# Reading a minibinder's interface with an ACT domain protein

The target is an ACT domain-containing protein, or possibly one domain of it. Its binding site spans exposed β-strands and the neighbouring helices and loops.

Target sequence: MRVKQISIFLENKKGRLWKALSTLAEAGINLRALSLADTSEFGILRLIVPEPQEAAAVLEDKGFVVKIKDVVAVEMDDRPGGLSSILEVLKDYDLNLDYIYAFVHEKKDKAILFMSTEDLDALEGALRDAGVRMVPPEEVYSL

Starting binder, 77 residues: SNEEKFALLRRRAIRAARYLGFDASDETLEELDLHANGDRLIAIYKVSSPDGSTDLFLSFIFDDDGIRMVYPFTKNN

Predicted complex (target, then binder):
Amino acid sequence: MRVKQISIFLENKKGRLWKALSTLAEAGINLRALSLADTSEFGILRLIVPEPQEAAAVLEDKGFVVKIKDVVAVEMDDRPGGLSSILEVLKDYDLNLDYIYAFVHEKKDKAILFMSTEDLDALEGALRDAGVRMVPPEEVYSL
Amino acid sequence: SNEEKFALLRRRAIRAARYLGFDASDETLEELDLHANGDRLIAIYKVSSPDGSTDLFLSFIFDDDGIRMVYPFTKNN
């Protein structure tokens, strides 16, 4: 069960973040989640959208560097220890997670953890073995 | 109003950053982008750890369905 995520690489220039968001809004693309991360050289804006190929195309037309990647979404308790509980059950599996970000909906008392790794089959197997609920893509896109 | 909604998001961002161990206040919270698209608001905030070694980014979407927040996790140093 895999979710398509868009990654947009930003040069940390004034207005590039706003321009990316404006481009998506003008194209009528509905953002479900977004996460900004920073590296020493670039910002990375990660997006969850219902139509990832369309979103990537409109951004590329505006000159953004865009990649689509598969990630896994898991259900997490929205309380202290929710993340560590998931990481604890995964510690015995030889997984190298690239990055993790959390989505929290204020009124639904639930959180979703987005996880990226090189070996998604191993991650899905470990999560299934541990009884962690993976969130199907159609549910993620309706957040 | 959108002004009132962004003020609410700012307060939520400070609260969330403090819960995550960051020394967030009106003076230390940086607004990276505030974006309105009709009734949907997007806000992105940054706050640095006390020693400056780690940055926390908080992203919000606020619409008829309520407030949604996203934040990344980083390795402990």
């Amino acid at each position: 069960m895999r979710v398509k995520q868009i990654s947009i690489f930003l040069e940390n220039k004034k207005g590039r973040l706003w321009k990316a968001l404006s481009t998506l809004a003008e194209a009528g693309i509905n953002l479900r989640a977004l996460s900004l991360a920073d590296t020493s050289e670039f910002g990375i804006l990660r997006l969850i959208v219902p139509e990832p190929q369309e979103a990537a195309a409109v951004l590329e037309d505006k000159g953004f560097v865009v990649k689509i990647k598969d990630v896994v979404a898991v259900e997490m308790d929205d309380r202290p220890g929710g993340l560590s509980s998931i990481l604890e059950v995964l510690k015995d599996y030889d997984l190298n997670l690239d990055y993790i970000y959390a989505f929290v909906h204020e009124k639904k008392d639930k959180a979703i953890l987005f996880m990226s790794t090189e070996d998604l089959d191993a991650l899905e197997g470990a999560l299934r073995d541990a009884g962690v609920r993976m969130v199907p893509p159609e549910e993620v896109y309706s957040l | 109003s959108n002004e009132e909604k962004f003020a609410l998001l700012r307060r939520r961002a400070i609260r969330a950053a403090r819960y995550l161990g960051f020394d967030a206040s009106d003076e230390t919270l940086e607004e990276l982008d505030l974006h309105a698209n009709g009734d949907r608001l997007i806000a992105i905030y940054k706050v640095s750890s006390p020693d400056g070694s780690t940055d926390l980014f908080l992203s919000f979407i606020f619409d008829d369905d309520g407030i949604r927040m996203v934040y990344p996790f980083t390795k402990n140093n």

All structures and binding outcomes here are predictions, with no experimental measurement behind them. Each variant is built on the running best and compared with it, and a change is kept only where stated.

## 1. R12N

Arg12, in the binder's first helix, forms a salt bridge with target Glu106. Is binding diminished in the R12N variant?

Prediction: Yes, greatly. No reliable binding pose emerges. Asparagine is short and neutral, so losing the charge pair is a plausible cause.

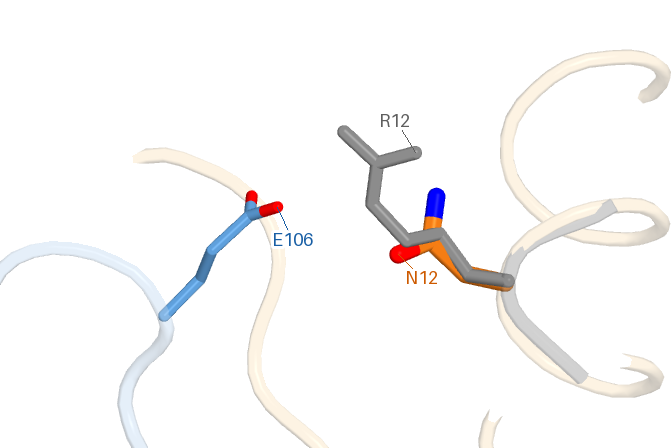
R12N laid onto the earlier design's pose near target Glu106, with the old side chain gray, the new orange and target residues blue. Here and below, any dashes link polar atoms that lie close in one sampled model; the text counts only contacts that most of the models share.

## 2. Y19F

Tyr19, on the same binder helix, rests against target Pro80. Does Y19F weaken or strengthen binding?

Prediction: It weakens it severely. The complex cannot be modelled with confidence. Only a hydroxyl is removed, so perhaps this position prefers some polarity.

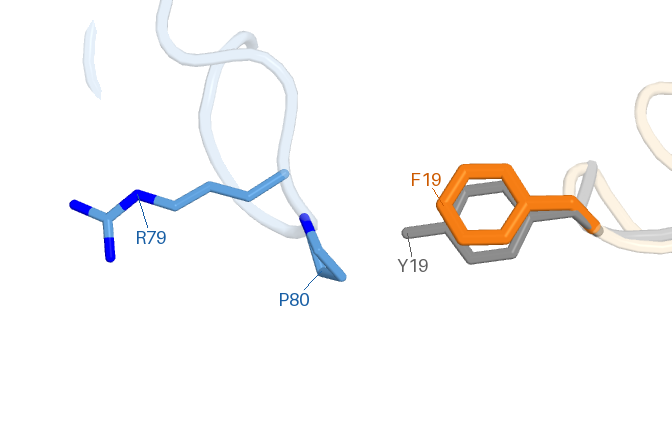
Y19F laid onto the earlier design's pose near target Arg79 and Pro80.

## 3. F60M

Phe60, in the binder's third strand, has no steady target contact. Does F60M weaken binding?

Prediction: Yes, drastically. Again there is no trustworthy pose. Interface contacts cannot explain this; the ring may support the binder's own fold.

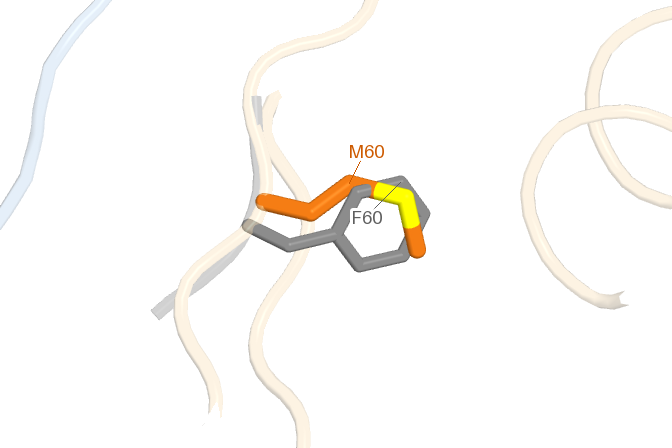
F60M, with no target residue close enough to draw.

## 4. R68L

Arg68, in the binder's fourth strand, lies against target Phe103 and His105, hydrogen-bonds to the Leu143 backbone and sits near the like-charged Arg32. Should we consider R68L a downgrade?

Prediction: Yes, a downgrade. Leucine keeps the packing but loses the hydrogen bond, and contacts shift elsewhere. Arginine's reach or charge may be worth more than any repulsion costs.

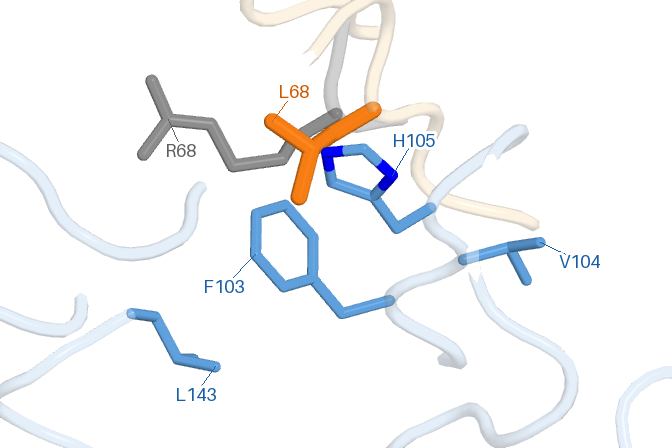
R68L with target Phe103, His105 and Leu143.

## 5. R40Q

Arg40, in the binder's second strand, hydrogen-bonds to target Asn30 and the Leu31 backbone, close to Arg32. Is binding diminished in the R40Q variant?

Prediction: No, it is enhanced. Glutamine keeps the bond to Leu31 and leans on Asn30, while binder Ile42 gains contact with Leu31. Removing a positive charge beside target Arg32 probably helps. R40Q is carried forward.

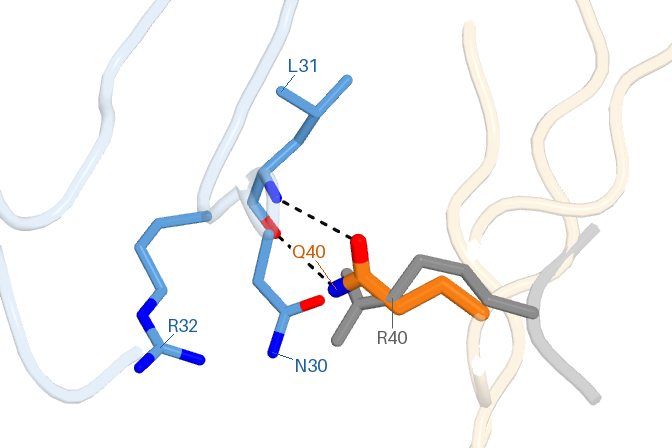
R40Q with target Asn30, Leu31 and Arg32.

## 6. Y19R

In the running best, binder Tyr19 only grazes target Pro80. Does Y19R weaken or strengthen binding?

Prediction: It strengthens it. Arginine makes no steady target contact here, so the contacts leave the gain unexplained, though a preference for polarity would also fit Y19F. Y19R joins R40Q in the running best.

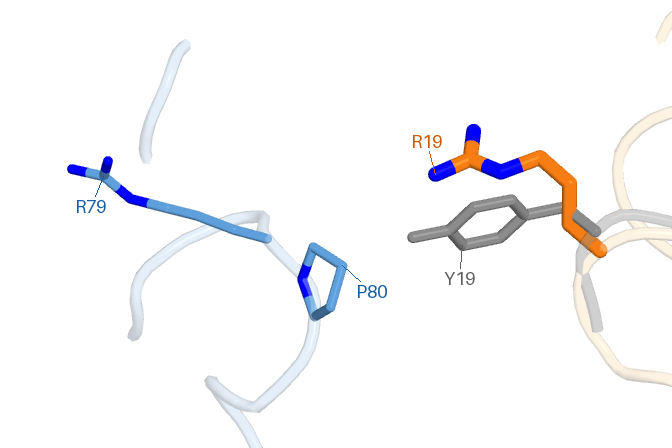
Y19R with target Arg79 and Pro80.

## 7. R12L

Binder Arg12 still pairs with target Glu106. Does R12L weaken binding?

Prediction: Yes, sharply. Leucine has no lasting hold on the target, and binder His35 loses its hydrogen bonds to target Ser22. Both a polar and a greasy replacement have now fared badly, which points to the salt bridge.

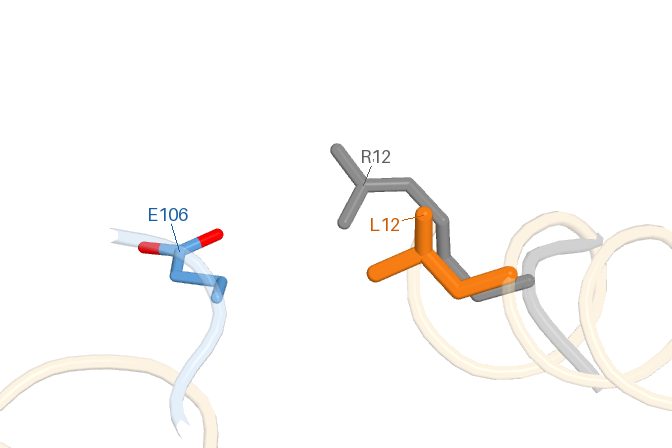
R12L with target Glu106.

## 8. K75E

Lys75, in the binder's fourth strand, makes no sustained contact with the target. Is K75E a step down from the running best?

Prediction: Yes, a step down. Glutamate merely brushes target Leu97, and binder Ile67 loses a hydrogen bond from its backbone to target Glu106. The local contacts offer no clear reason.

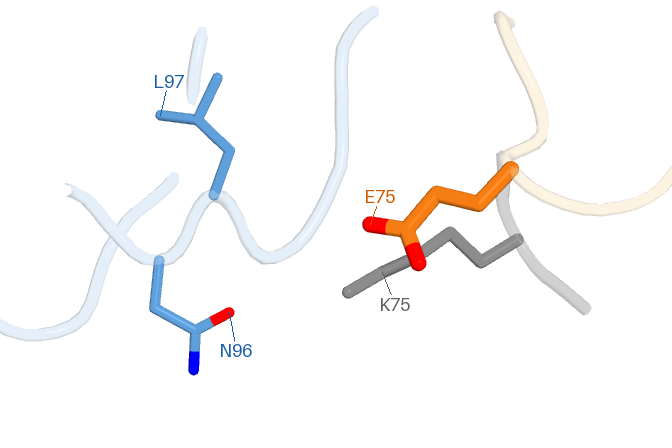
K75E with target Asn96 and Leu97.

## 9. I67K

Binder Ile67, in the fourth strand, packs against target Glu106 and hydrogen-bonds to it through the backbone. Is binding diminished in the I67K variant?

Prediction: Yes, heavily. Lysine keeps the backbone pairing and adds a salt bridge to Glu106, but binder Ser59, Val70 and Tyr71 lose contacts with target Leu34, Ala33 and Ala102, respectively. Branched isoleucine may brace the strand in a way that a new charge pair cannot replace.

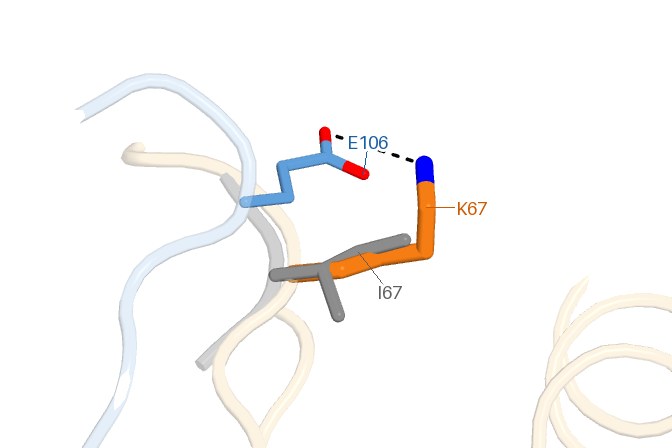
I67K with target Glu106.

## 10. H35I

His35, in the binder's first strand, sits against Trp18, Leu21 and Ser22 of a target helix and hydrogen-bonds to Ser22. Does H35I weaken or strengthen binding?

Prediction: It weakens it greatly. Isoleucine still meets Trp18 and Leu21 but loses Ser22 entirely. This patch seems to need polar bonding as well as hydrophobic cover.

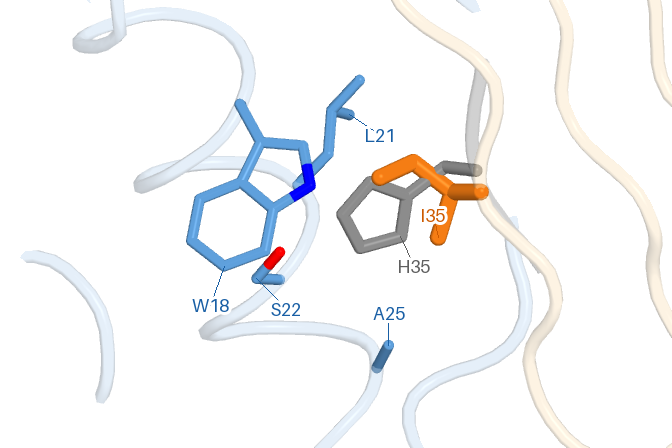
H35I with target Trp18, Leu21 and Ser22.

## 11. R68Q

Binder Arg68 now simply packs against target Phe103 and His105. Does R68Q weaken binding?

Prediction: Yes, it does. Glutamine touches the same residues, while binder Ile61 slips off target Arg32 and Ala33. The bond to target Leu143 was already absent, so it cannot explain both R68L and R68Q; arginine's length or charge is a likelier common factor.

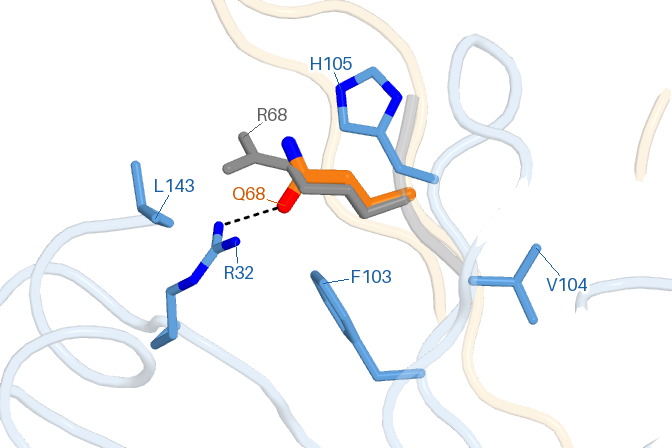
R68Q with target Arg32, Phe103 and His105.

## 12. P72N

Pro72, in the binder's fourth strand, only skims target Ser35, Leu36, Ile100 and Tyr101. Should P72N count as a downgrade?

Prediction: No, a large upgrade. Asparagine hydrogen-bonds to Ser35 and the Leu36 backbone and packs against Tyr101, although binder Asp33 loses contact with target Trp18 and Leu21. The amide probably satisfies polar groups that proline could not, and removing proline may also ease the strand. P72N is carried forward.

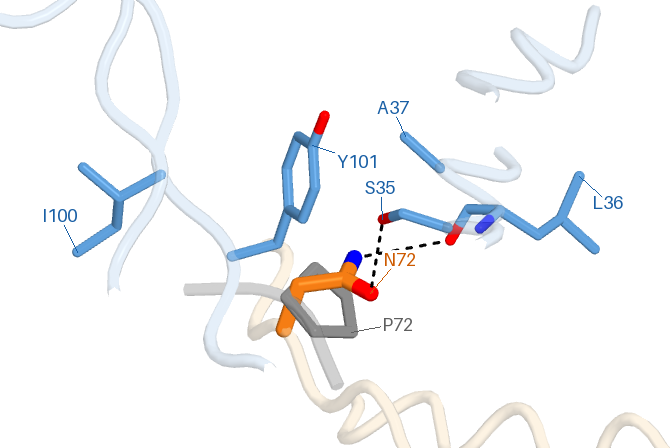
P72N with target Ser35, Leu36 and Tyr101.

## 13. Y71F

Binder Tyr71 pairs backbone to backbone with target Ala102 and packs against it. Is binding diminished in the Y71F variant?

Prediction: No, it is about the same. Phenylalanine preserves both interactions, suggesting that the hydroxyl adds little. The running best keeps tyrosine.

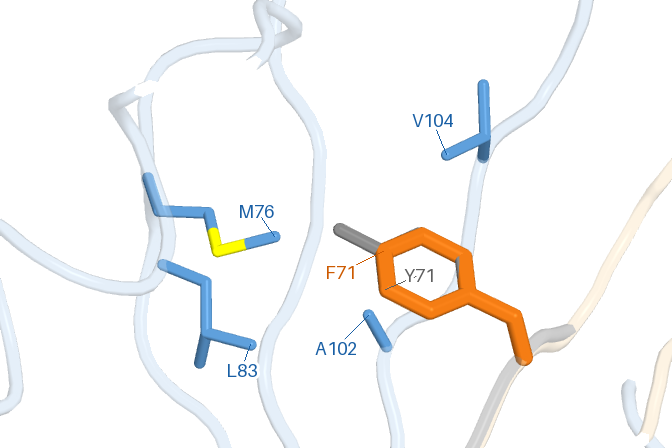
Y71F with target Met76, Leu83, Ala102 and Val104.

## 14. L32M

Leu32, in the binder's first strand, is only just in contact with target Leu36. Does L32M weaken or strengthen binding?

Prediction: Neither; it holds steady. Methionine packs more fully against Leu36, and binder Asp33 regains target Trp18, yet these added contacts bring no evident benefit. Leucine stays.

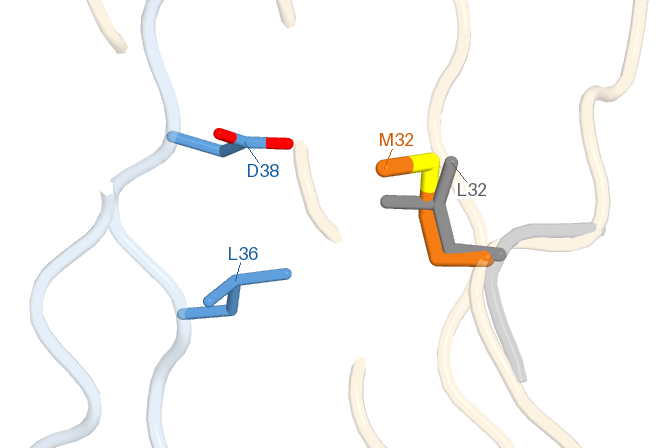
L32M with target Leu36 and Asp38.

## 15. F57Y

Phe57, in the binder's third strand, covers target Leu36 and Asp38. Does F57Y weaken binding?

Prediction: No, binding looks unaffected. Tyrosine covers the same residues, so the shared ring presumably does the work. Phenylalanine is retained.

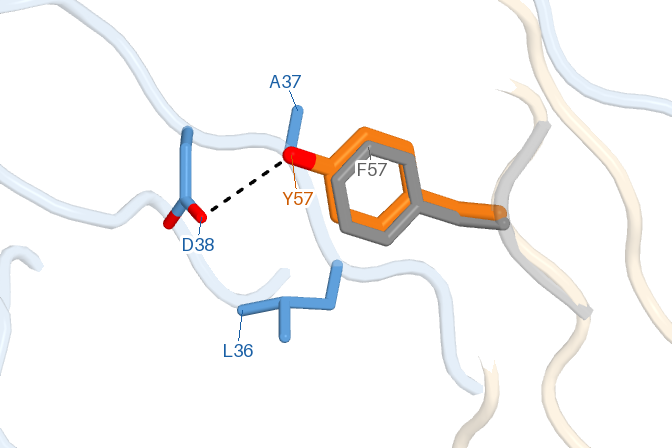
F57Y with target Leu36, Ala37 and Asp38.

## 16. N37H

Asn37, in the binder's first strand, rests on target Ala25. Would we call N37H a downgrade from the running best?

Prediction: No, essentially a lateral move. Histidine hydrogen-bonds to the backbones of target Leu21 and Ile29 and touches Leu24, Ala25 and Leu31. The cost of burying a polar ring may offset those gains. Asparagine remains.

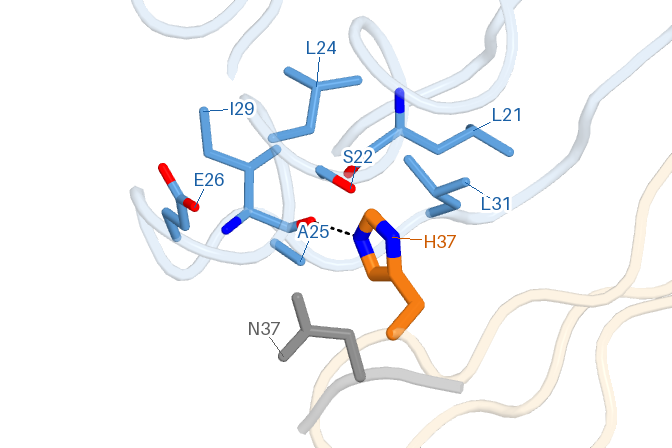
N37H with target Leu21, Leu24, Ala25, Ile29 and Leu31.

## 17. M69I

Binder Met69 pairs with the backbone of target Val104 and packs against that residue. Is binding diminished in the M69I variant?

Prediction: Yes, diminished. The backbone pairing survives but the packing goes, and binder Asn72 loses its hold on target Ser35 and Tyr101. Shorter, branched isoleucine probably cannot fit where flexible methionine does.

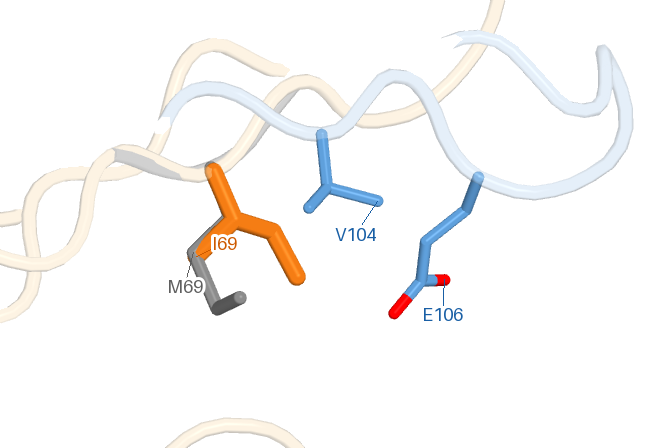
M69I with target Val104 and Glu106.

## 18. R19Q

In the running best, binder Arg19 now forms a salt bridge and a hydrogen bond with target Asp78 and packs against Pro80. Does R19Q weaken or strengthen binding?

Prediction: Neither, to any clear degree. Glutamine gives up Asp78 and scarcely reaches Pro80, so this salt bridge appears dispensable. Polarity may matter more than charge here. Arginine stays.

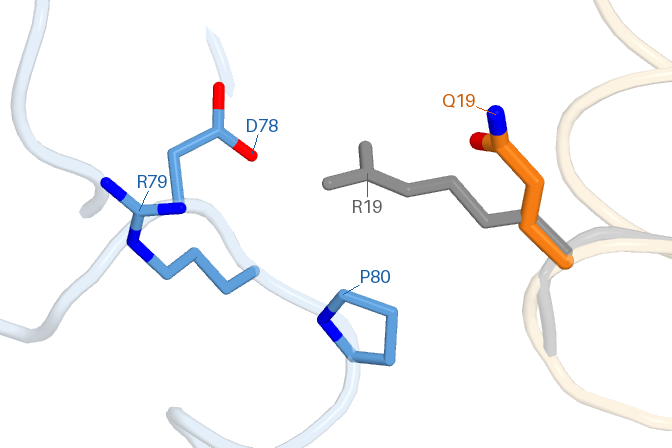
R19Q with target Asp78, Arg79 and Pro80.

## 19. D65S

Asp65, in a binder loop, hydrogen-bonds through its backbone to target His105. Does D65S weaken binding?

Prediction: No, it looks unchanged. Serine's backbone bonds to His105 and also to target Lys107, while binder Ile61 loses target Arg32. A backbone contact plausibly tolerates either side chain. Aspartate is retained.

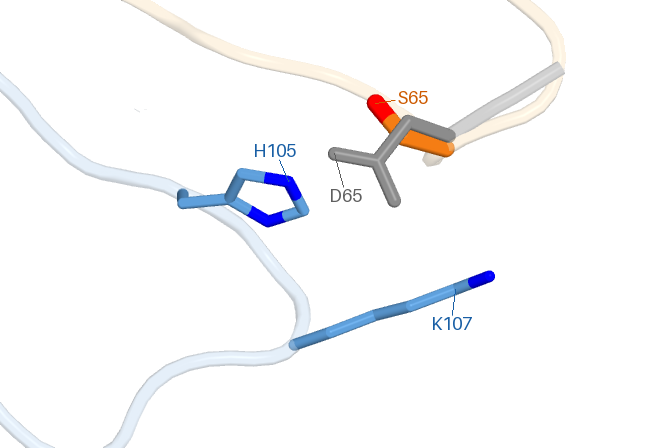
D65S with target His105 and Lys107.

## The best design

The overall best carries Y19R+R40Q+P72N. It has a confidently modelled interface and is predicted to bind far better than the start.

Final sequence: SNEEKFALLRRRAIRAARRLGFDASDETLEELDLHANGDQLIAIYKVSSPDGSTDLFLSFIFDDDGIRMVYNFTKNN

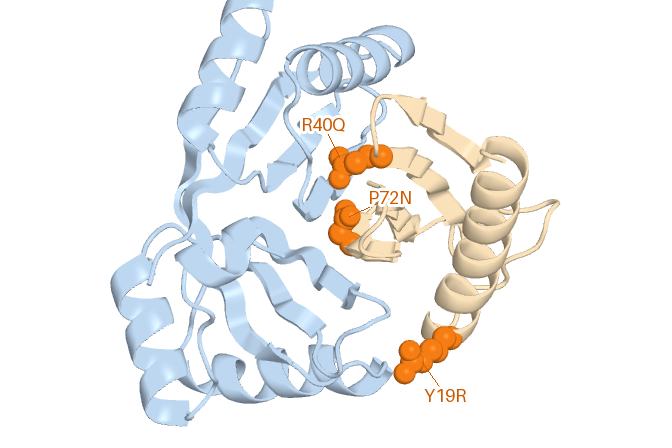
The whole final complex, with the target pale blue, the binder pale orange and side chains that differ from the start as orange spheres.

## What this target wants from a binder

The predictions favor a binder strand that pairs with the target's sheet, placing Ile67, Met69 and Tyr71 opposite target Glu106, Val104 and Ala102. They favor branched isoleucine at binder position 67, long arginine at 68, flexible methionine at 69 and an aromatic ring at 71. Asparagine at 72, bonding to target Ser35 and Leu36, gives the largest predicted gain.

Around that strand, the predictions favor binder Arg12 paired with target Glu106, binder His35 against the target's Trp18 helix, neutral glutamine at 40 and a polar residue such as arginine or glutamine at 19. Binder Ile42, Ile44, Phe57, Ile61 and Val70 supply hydrophobic cover, though among these only position 57 is varied, and it accepts tyrosine too.

The predictions argue against a positive charge at binder position 40, beside target Arg32, and against purely hydrophobic residues at 12, 19 or 35. They also warn against casually replacing binder Phe60 or Lys75, which seem to matter without steady target contact. Extra contacts alone do not ensure better predicted binding: a new salt bridge or hydrogen bond must be weighed against what the rest of the interface loses.